# Side-chain preferences of a minibinder against Na-translocating NADH:ubiquinone oxidoreductase

The surface covered by the binder consists mostly of loops, with small contributions from strands and a helix, and mixes aromatic, aliphatic and charged side chains. It belongs to a bacterial protein annotated as Na-translocating NADH:ubiquinone oxidoreductase, of which the sequence may represent one domain. The 69-residue minibinder meets it mainly through its first and third helices.

Target sequence: MLCASSLVLCSLGAWAFQPTQLVGDGRSQVGKTLLYDPSYTQLKYPMGDVPMVKGVCTDVVIRGLRVQGIDLQQRIHEDMKQNFSAYPKKWGLKSTDRNIDHRRVPNIMTYFTRKGYQVKDQNYLAGDIVAWDLGKGLTHIGIISNKTTLLSKTPLVIHNIGYGTQENDILHDYKIIGHYRLPNTVK

Starting binder: MLTVPQAMAKAFQLGGATEEEYAEIIVELRELLDYLKRNGASERDKRLIRFYIMEMEEQKEIKRREAAQ

Backbone model:
Amino acid sequence: MLCASSLVLCSLGAWAFQPTQLVGDGRSQVGKTLLYDPSYTQLKYPMGDVPMVKGVCTDVVIRGLRVQGIDLQQRIHEDMKQNFSAYPKKWGLKSTDRNIDHRRVPNIMTYFTRKGYQVKDQNYLAGDIVAWDLGKGLTHIGIISNKTTLLSKTPLVIHNIGYGTQENDILHDYKIIGHYRLPNTVK
Amino acid sequence: MLTVPQAMAKAFQLGGATEEEYAEIIVELRELLDYLKRNGASERDKRLIRFYIMEMEEQKEIKRREAAQ
């Protein structure tokens, strides 16, 4: 009974994480998330989201992980409450805000680093999460796809940089500033 | 001056910002819109920047009202 092991993990507050599922859950957003919307929004907590038709770059990752029960809204907000000094204090951030803590790329990067998910080689595997510097300290994030470009075999990226969720060739278009891989069991 | 992706990222990261910070990004977005008009940018890009200006004006007003309370 292979499914029994997954049920026991959920009962103990641990989740099996499958990178192939993250790619699929990210790809499912293509054609559904059609807009980039930078507006501030009050969210339900936990598991809060804006309408599926829109989002920002972090929402691609947040939504993908949520399908597997990994709620970055709650996880990042609670970690920031207990460890506020470890997180970036940029652009007027003076306290936690559960409506946006998880939606800021630097906070996701800090959270993943604190959890030990940082990858230090340049091997980009499907289901990895990568962050970029767009210039001027502005940041972007996306999911490494299992699809590649035809000739160079460069992994595609599932992301929303301003045109809704897309799966396309941007891995090397900007300076990579973070590379992360979640373990097979996420606590 | 910001590129379109940079403007979108900057506009979002100001969420929870002060009235003054929203006023600042509005100026930058208007400069970007003027640049896009002069350089023949797509109607899609110009519409998106106009939309972002409108949203930042609304956020600025919300912060003004909160500070007045």

All complexes described here are computed models, and the binding outcomes are predictions rather than measurements. Each candidate is compared with the baseline, the best design so far.

## 1. Q13W

If Q13W is made, the binder is predicted to bind about equally well. Gln13, in helix 1, rests against target Trp91 and hydrogen-bonds through its backbone to target Arg104. Tryptophan loses that bond but adds contact with target Lys90 and Pro106, possibly an even trade. The starting design remains the baseline.

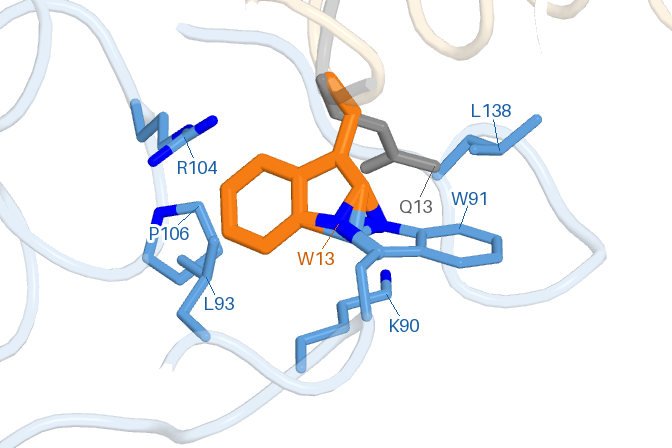
Q13W near target Lys90, Trp91, Arg104 and Pro106, with the old side chain gray, the new one orange and target residues blue. Here and below, any dashes link polar atoms that lie close in one sampled model; the discussion ignores those that don't recur across predictions.

## 2. F51R

As for F51R, the binder ends up with about the same predicted binding. Phe51, in helix 3, only grazes target Asp37, and arginine finds no stable partner. The position seems peripheral, although some contacts elsewhere lapse. Phe51 is retained.

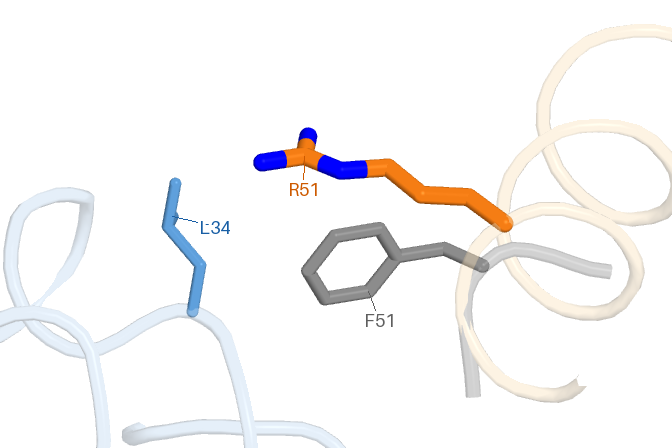
F51R near target Leu34, with the old binder superimposed on the new pose.

## 3. R44H

The binder bearing R44H is expected to hold the target about as well as the baseline. Arg44, in helix 3, lies against target Tyr163, whereas the shorter histidine makes no lasting contact. That packing appears dispensable, but the mutation offers no gain and is set aside.

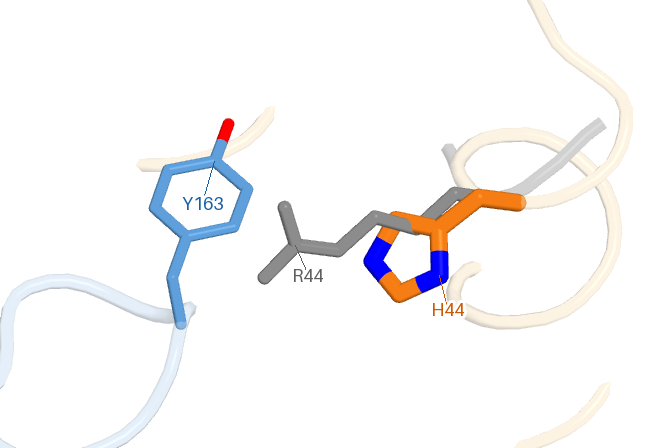
R44H beside target Tyr163.

## 4. Q6K

In the presence of Q6K, predicted binding is greatly diminished. Gln6, in helix 1, hydrogen-bonds to the backbone of target Leu134 and nestles against both that leucine and Leu138. The lysine variant cannot be placed reliably, so its contacts are unknown. A charged amine plausibly substitutes poorly for a neutral amide among leucines, and Gln6 stays.

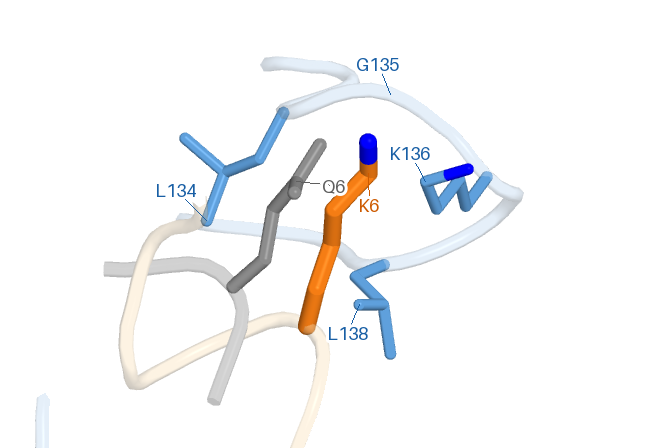
Q6K near target Leu134, Lys136 and Leu138, with the variant superimposed on the earlier design's pose.

## 5. K10M

If K10M is made, the binder is expected to bind much as before. Both side chains reach from helix 1 to target Leu138, suggesting that the contact uses lysine's aliphatic stem more than its charge. The baseline is unchanged.

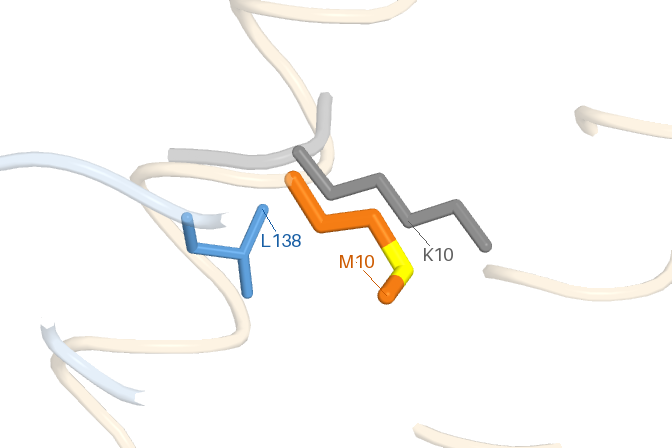
K10M beside target Leu138.

## 6. F12Q

As for F12Q, computed binding ends up about level with the baseline. Phe12, in helix 1, sits among target Pro38, Val56, Ile100 and Arg103. Glutamine keeps the Val56 contact and hydrogen-bonds to target Tyr36 and the Arg103 backbone, which may offset the lost ring in this background. Phe12 is kept.

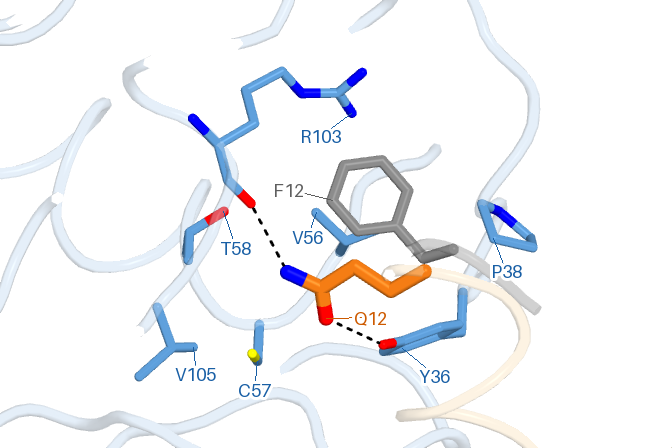
F12Q among target Tyr36, Pro38, Val56 and Arg103.

## 7. Q59F

The binder bearing Q59F is predicted to stick about as well as the baseline. Gln59, in helix 3, scarcely reaches target Tyr40, while phenylalanine leans on target Ser39. Contacts lost by binder Gln13 and Glu55 may cancel any benefit, and the mutation is not adopted.

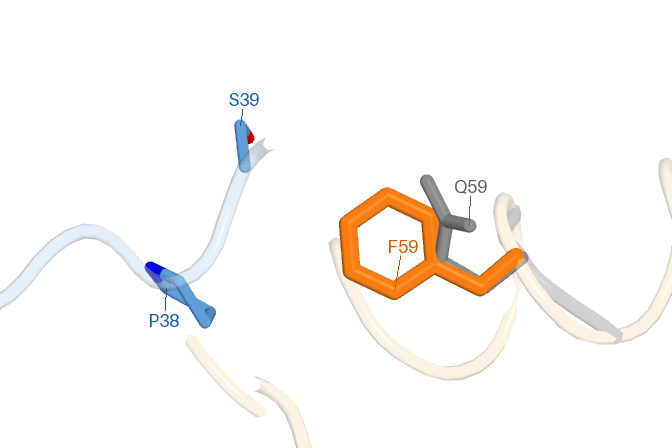
Q59F near target Pro38 and Ser39, with the old binder superimposed on the new pose.

## 8. E55K

In the presence of E55K, predicted binding is greatly enhanced. Glu55, in helix 3, hydrogen-bonds to target Ser39 but holds its negative charge close to target Asp37. Lysine instead lies against Asp37 and forms a salt bridge with it. Replacing repulsion with attraction probably explains the gain, despite the nearby positive charge of target Lys54.

Elsewhere, binder Gln59 gains a hydrogen bond to the backbone of target Tyr40, while binder Tyr52 loses one to that of target Tyr36. E55K is carried forward in the new baseline.

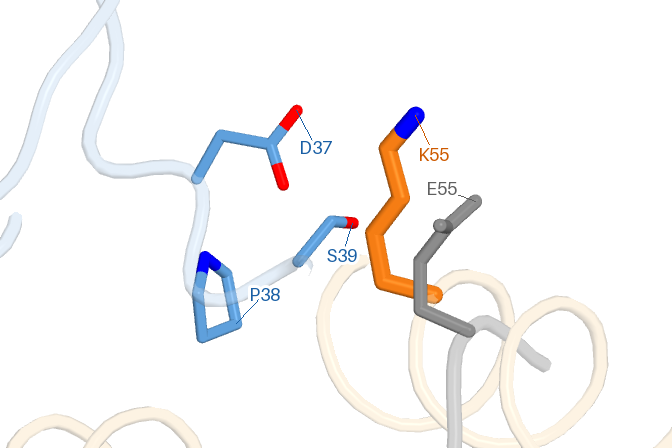
E55K beside target Asp37, Pro38 and Ser39.

## 9. F12E

If F12E is made, the binder is predicted to bind far worse than the baseline. Glutamate hydrogen-bonds to target Tyr36 but keeps only target Val56 from the ring's contacts. Lost packing and the cost of stripping water from a carboxylate in a partly hydrophobic pocket are likely causes. Phe12 remains.

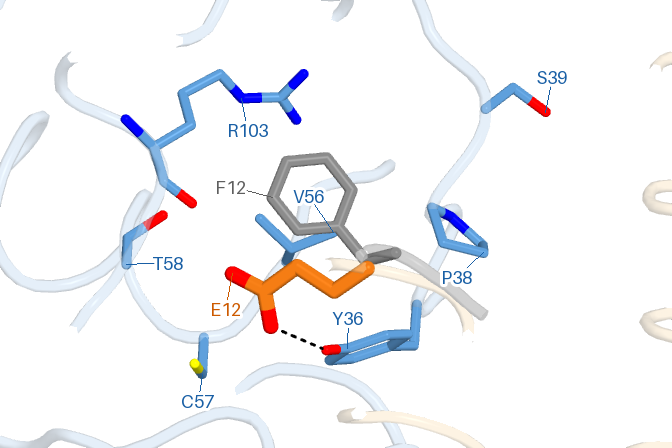
F12E among target Tyr36, Pro38, Val56 and Arg103.

## 10. G15M

As for G15M, the binder ends up with much weaker predicted binding. Gly15, in the loop after helix 1, hydrogen-bonds through its backbone to target Arg104. Methionine loses this bond while touching target Pro38, Ser39, Tyr40 and Ile100. The loop may need glycine's small size or backbone freedom, and the mutation is dropped.

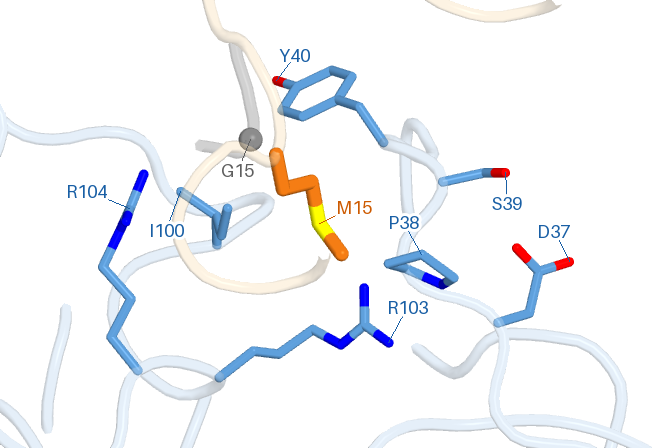
G15M near target Pro38, Ser39, Tyr40, Ile100 and Arg104.

## 11. D45S

The binder bearing D45S is expected to hold the target less well than the baseline. Asp45, in helix 3, hydrogen-bonds to target Tyr163, whereas serine makes no persistent contact, presumably because it is too short. Asp45 is retained.

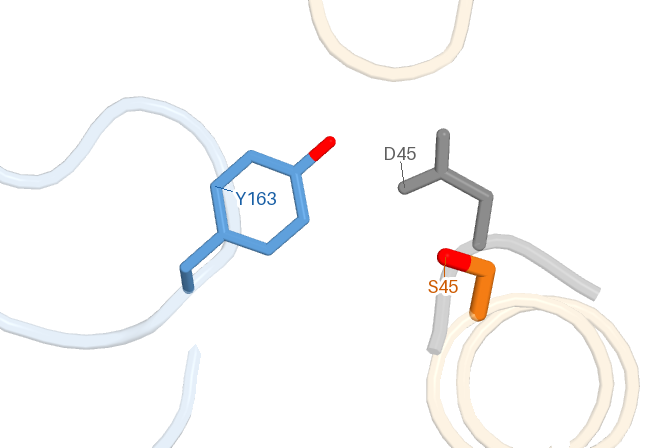
D45S beside target Tyr163.

## 12. A11F

In the presence of A11F, modelled binding falls sharply. Ala11, in helix 1, fits against target Pro38. Phenylalanine finds no stable contact, and binder Ala9 also parts from target Leu138. The ring probably cannot fit where the methyl group sat, so the baseline keeps alanine.

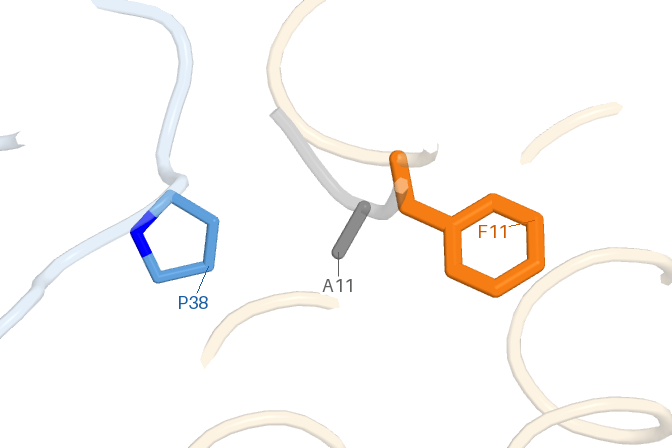
A11F beside target Pro38.

## 13. M8F

If M8F is made, the binder is expected to bind far worse. Met8, in helix 1, touches target Tyr36, Ile161 and Gly162. Phenylalanine keeps these partners and adds target Tyr163, but binder Lys55 loses its salt bridge to target Asp37. The rigid ring may shift the binder, gaining local contact at the expense of a more valuable one. It is not adopted.

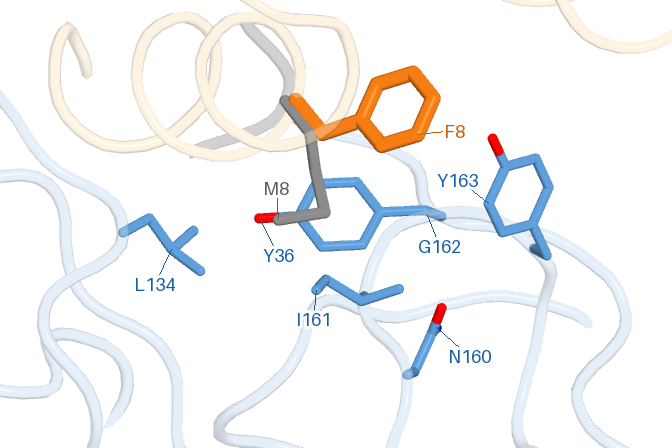
M8F among target Tyr36, Ile161, Gly162 and Tyr163.

## 14. F12Q with Lys55

As for F12Q on the E55K baseline, predicted binding ends up far weaker. Glutamine hydrogen-bonds to target Tyr36, Thr58 and the Arg103 backbone, but retains only Val56 of the ring's packing partners. Binder Lys55 also stops packing against target Asp37.

The same mutation is tolerated in candidate 6, so its effect depends on the background. The improved interface may rely more on the ring to seat the binder, although the contacts do not settle this. Phe12 stays.

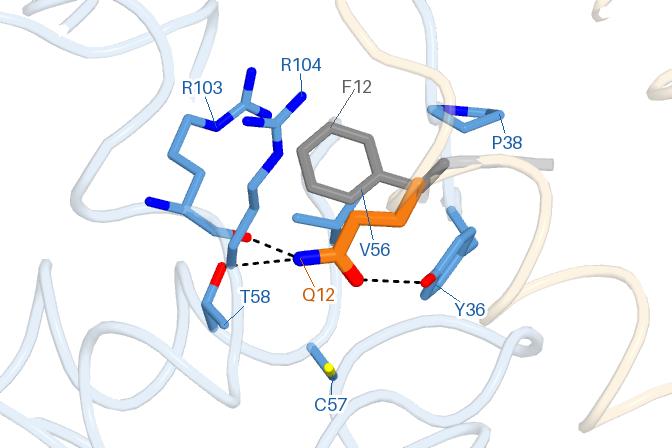
F12Q among target Tyr36, Val56, Thr58 and Arg103.

## 15. F12V

The binder bearing F12V is predicted to stick less well than the baseline. Valine touches target Tyr36, Pro38 and Val56 but falls short of Ile100 and Arg103. Its penalty is smaller than those of glutamate and glutamine on this baseline, consistent with partly preserved hydrophobic packing. The baseline stands.

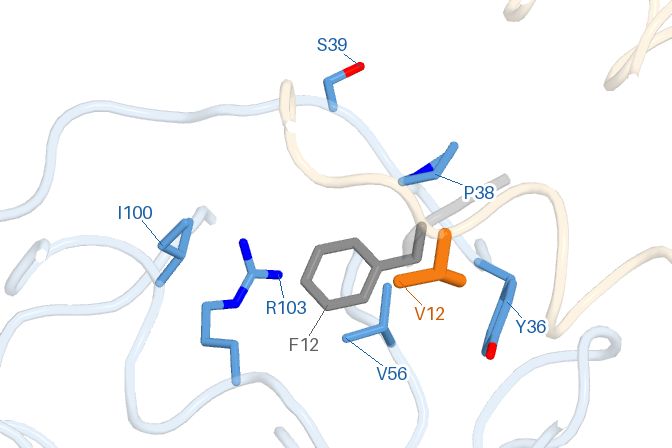
F12V among target Tyr36, Pro38, Val56, Ile100 and Arg103.

## 16. G15I

In the presence of G15I, computed binding is greatly diminished. Isoleucine preserves the backbone hydrogen bond to target Arg104 and adds contacts with target Ser39, Tyr40 and Ile100. Loss of that bond therefore cannot explain both mutations here. Both remove the packing of binder Lys55 against target Asp37, suggesting that bulk in this loop disturbs the wider fit. Gly15 is kept.

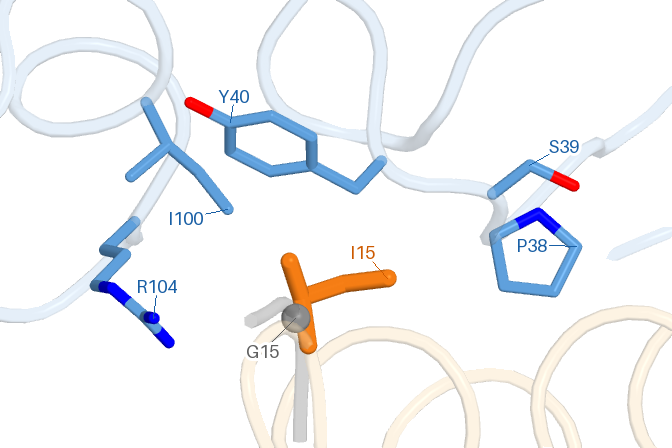
G15I near target Ser39, Tyr40, Ile100 and Arg104.

## 17. M8A

If M8A is made, the binder is predicted to bind better. Alanine gives up methionine's contacts with target Ile161 and Gly162, but still touches target Tyr36 and now hydrogen-bonds to it through the binder backbone. Taken with M8F, this suggests that a small side chain lets helix 1 settle more favorably. M8A joins the baseline.

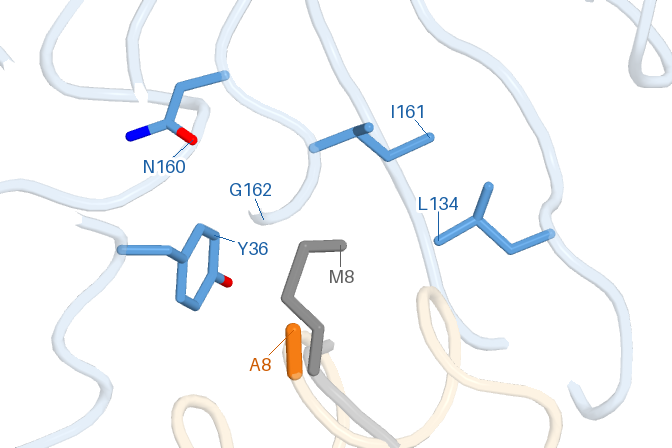
M8A near target Tyr36, Ile161 and Gly162.

## The resulting design and the target's preferences

The best design overall is M8A/E55K. It is predicted to bind far better than the start, and its interface is modelled with confidence.

Final binder: MLTVPQAAAKAFQLGGATEEEYAEIIVELRELLDYLKRNGASERDKRLIRFYIMKMEEQKEIKRREAAQ

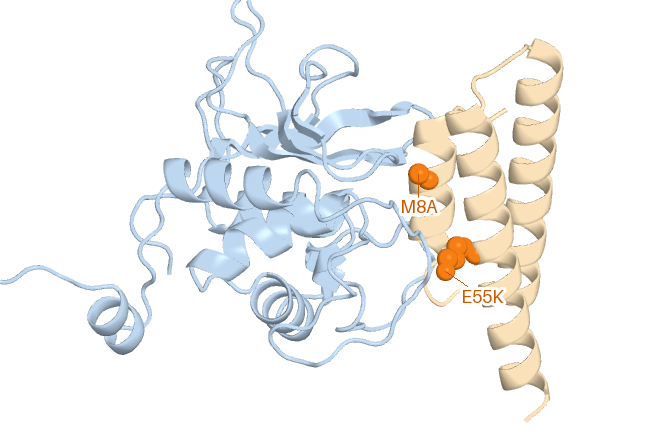
The final complex, with the target pale blue, the binder pale orange and the M8A/E55K side chains as orange spheres.

Along binder helix 1, the predictions favor a neutral amide at position 6 for the backbone of target Leu134, and phenylalanine at 12 for the pocket of target Pro38, Val56, Ile100 and Arg103. Small residues suit the nearby positions: alanine at 8 and 11, against target Tyr36 and Pro38, and glycine at loop position 15. On helix 3, they favor lysine at 55 opposite target Asp37 and aspartate at 45 to bond with target Tyr163.

Binder positions 10, 13, 44, 51 and 59 each tolerate the one replacement tried, though only the starting background is examined. The models disfavor lysine at 6, bulk at 8, 11 or 15, an acid at 55 and, once Lys55 is present, a smaller or polar residue at 12.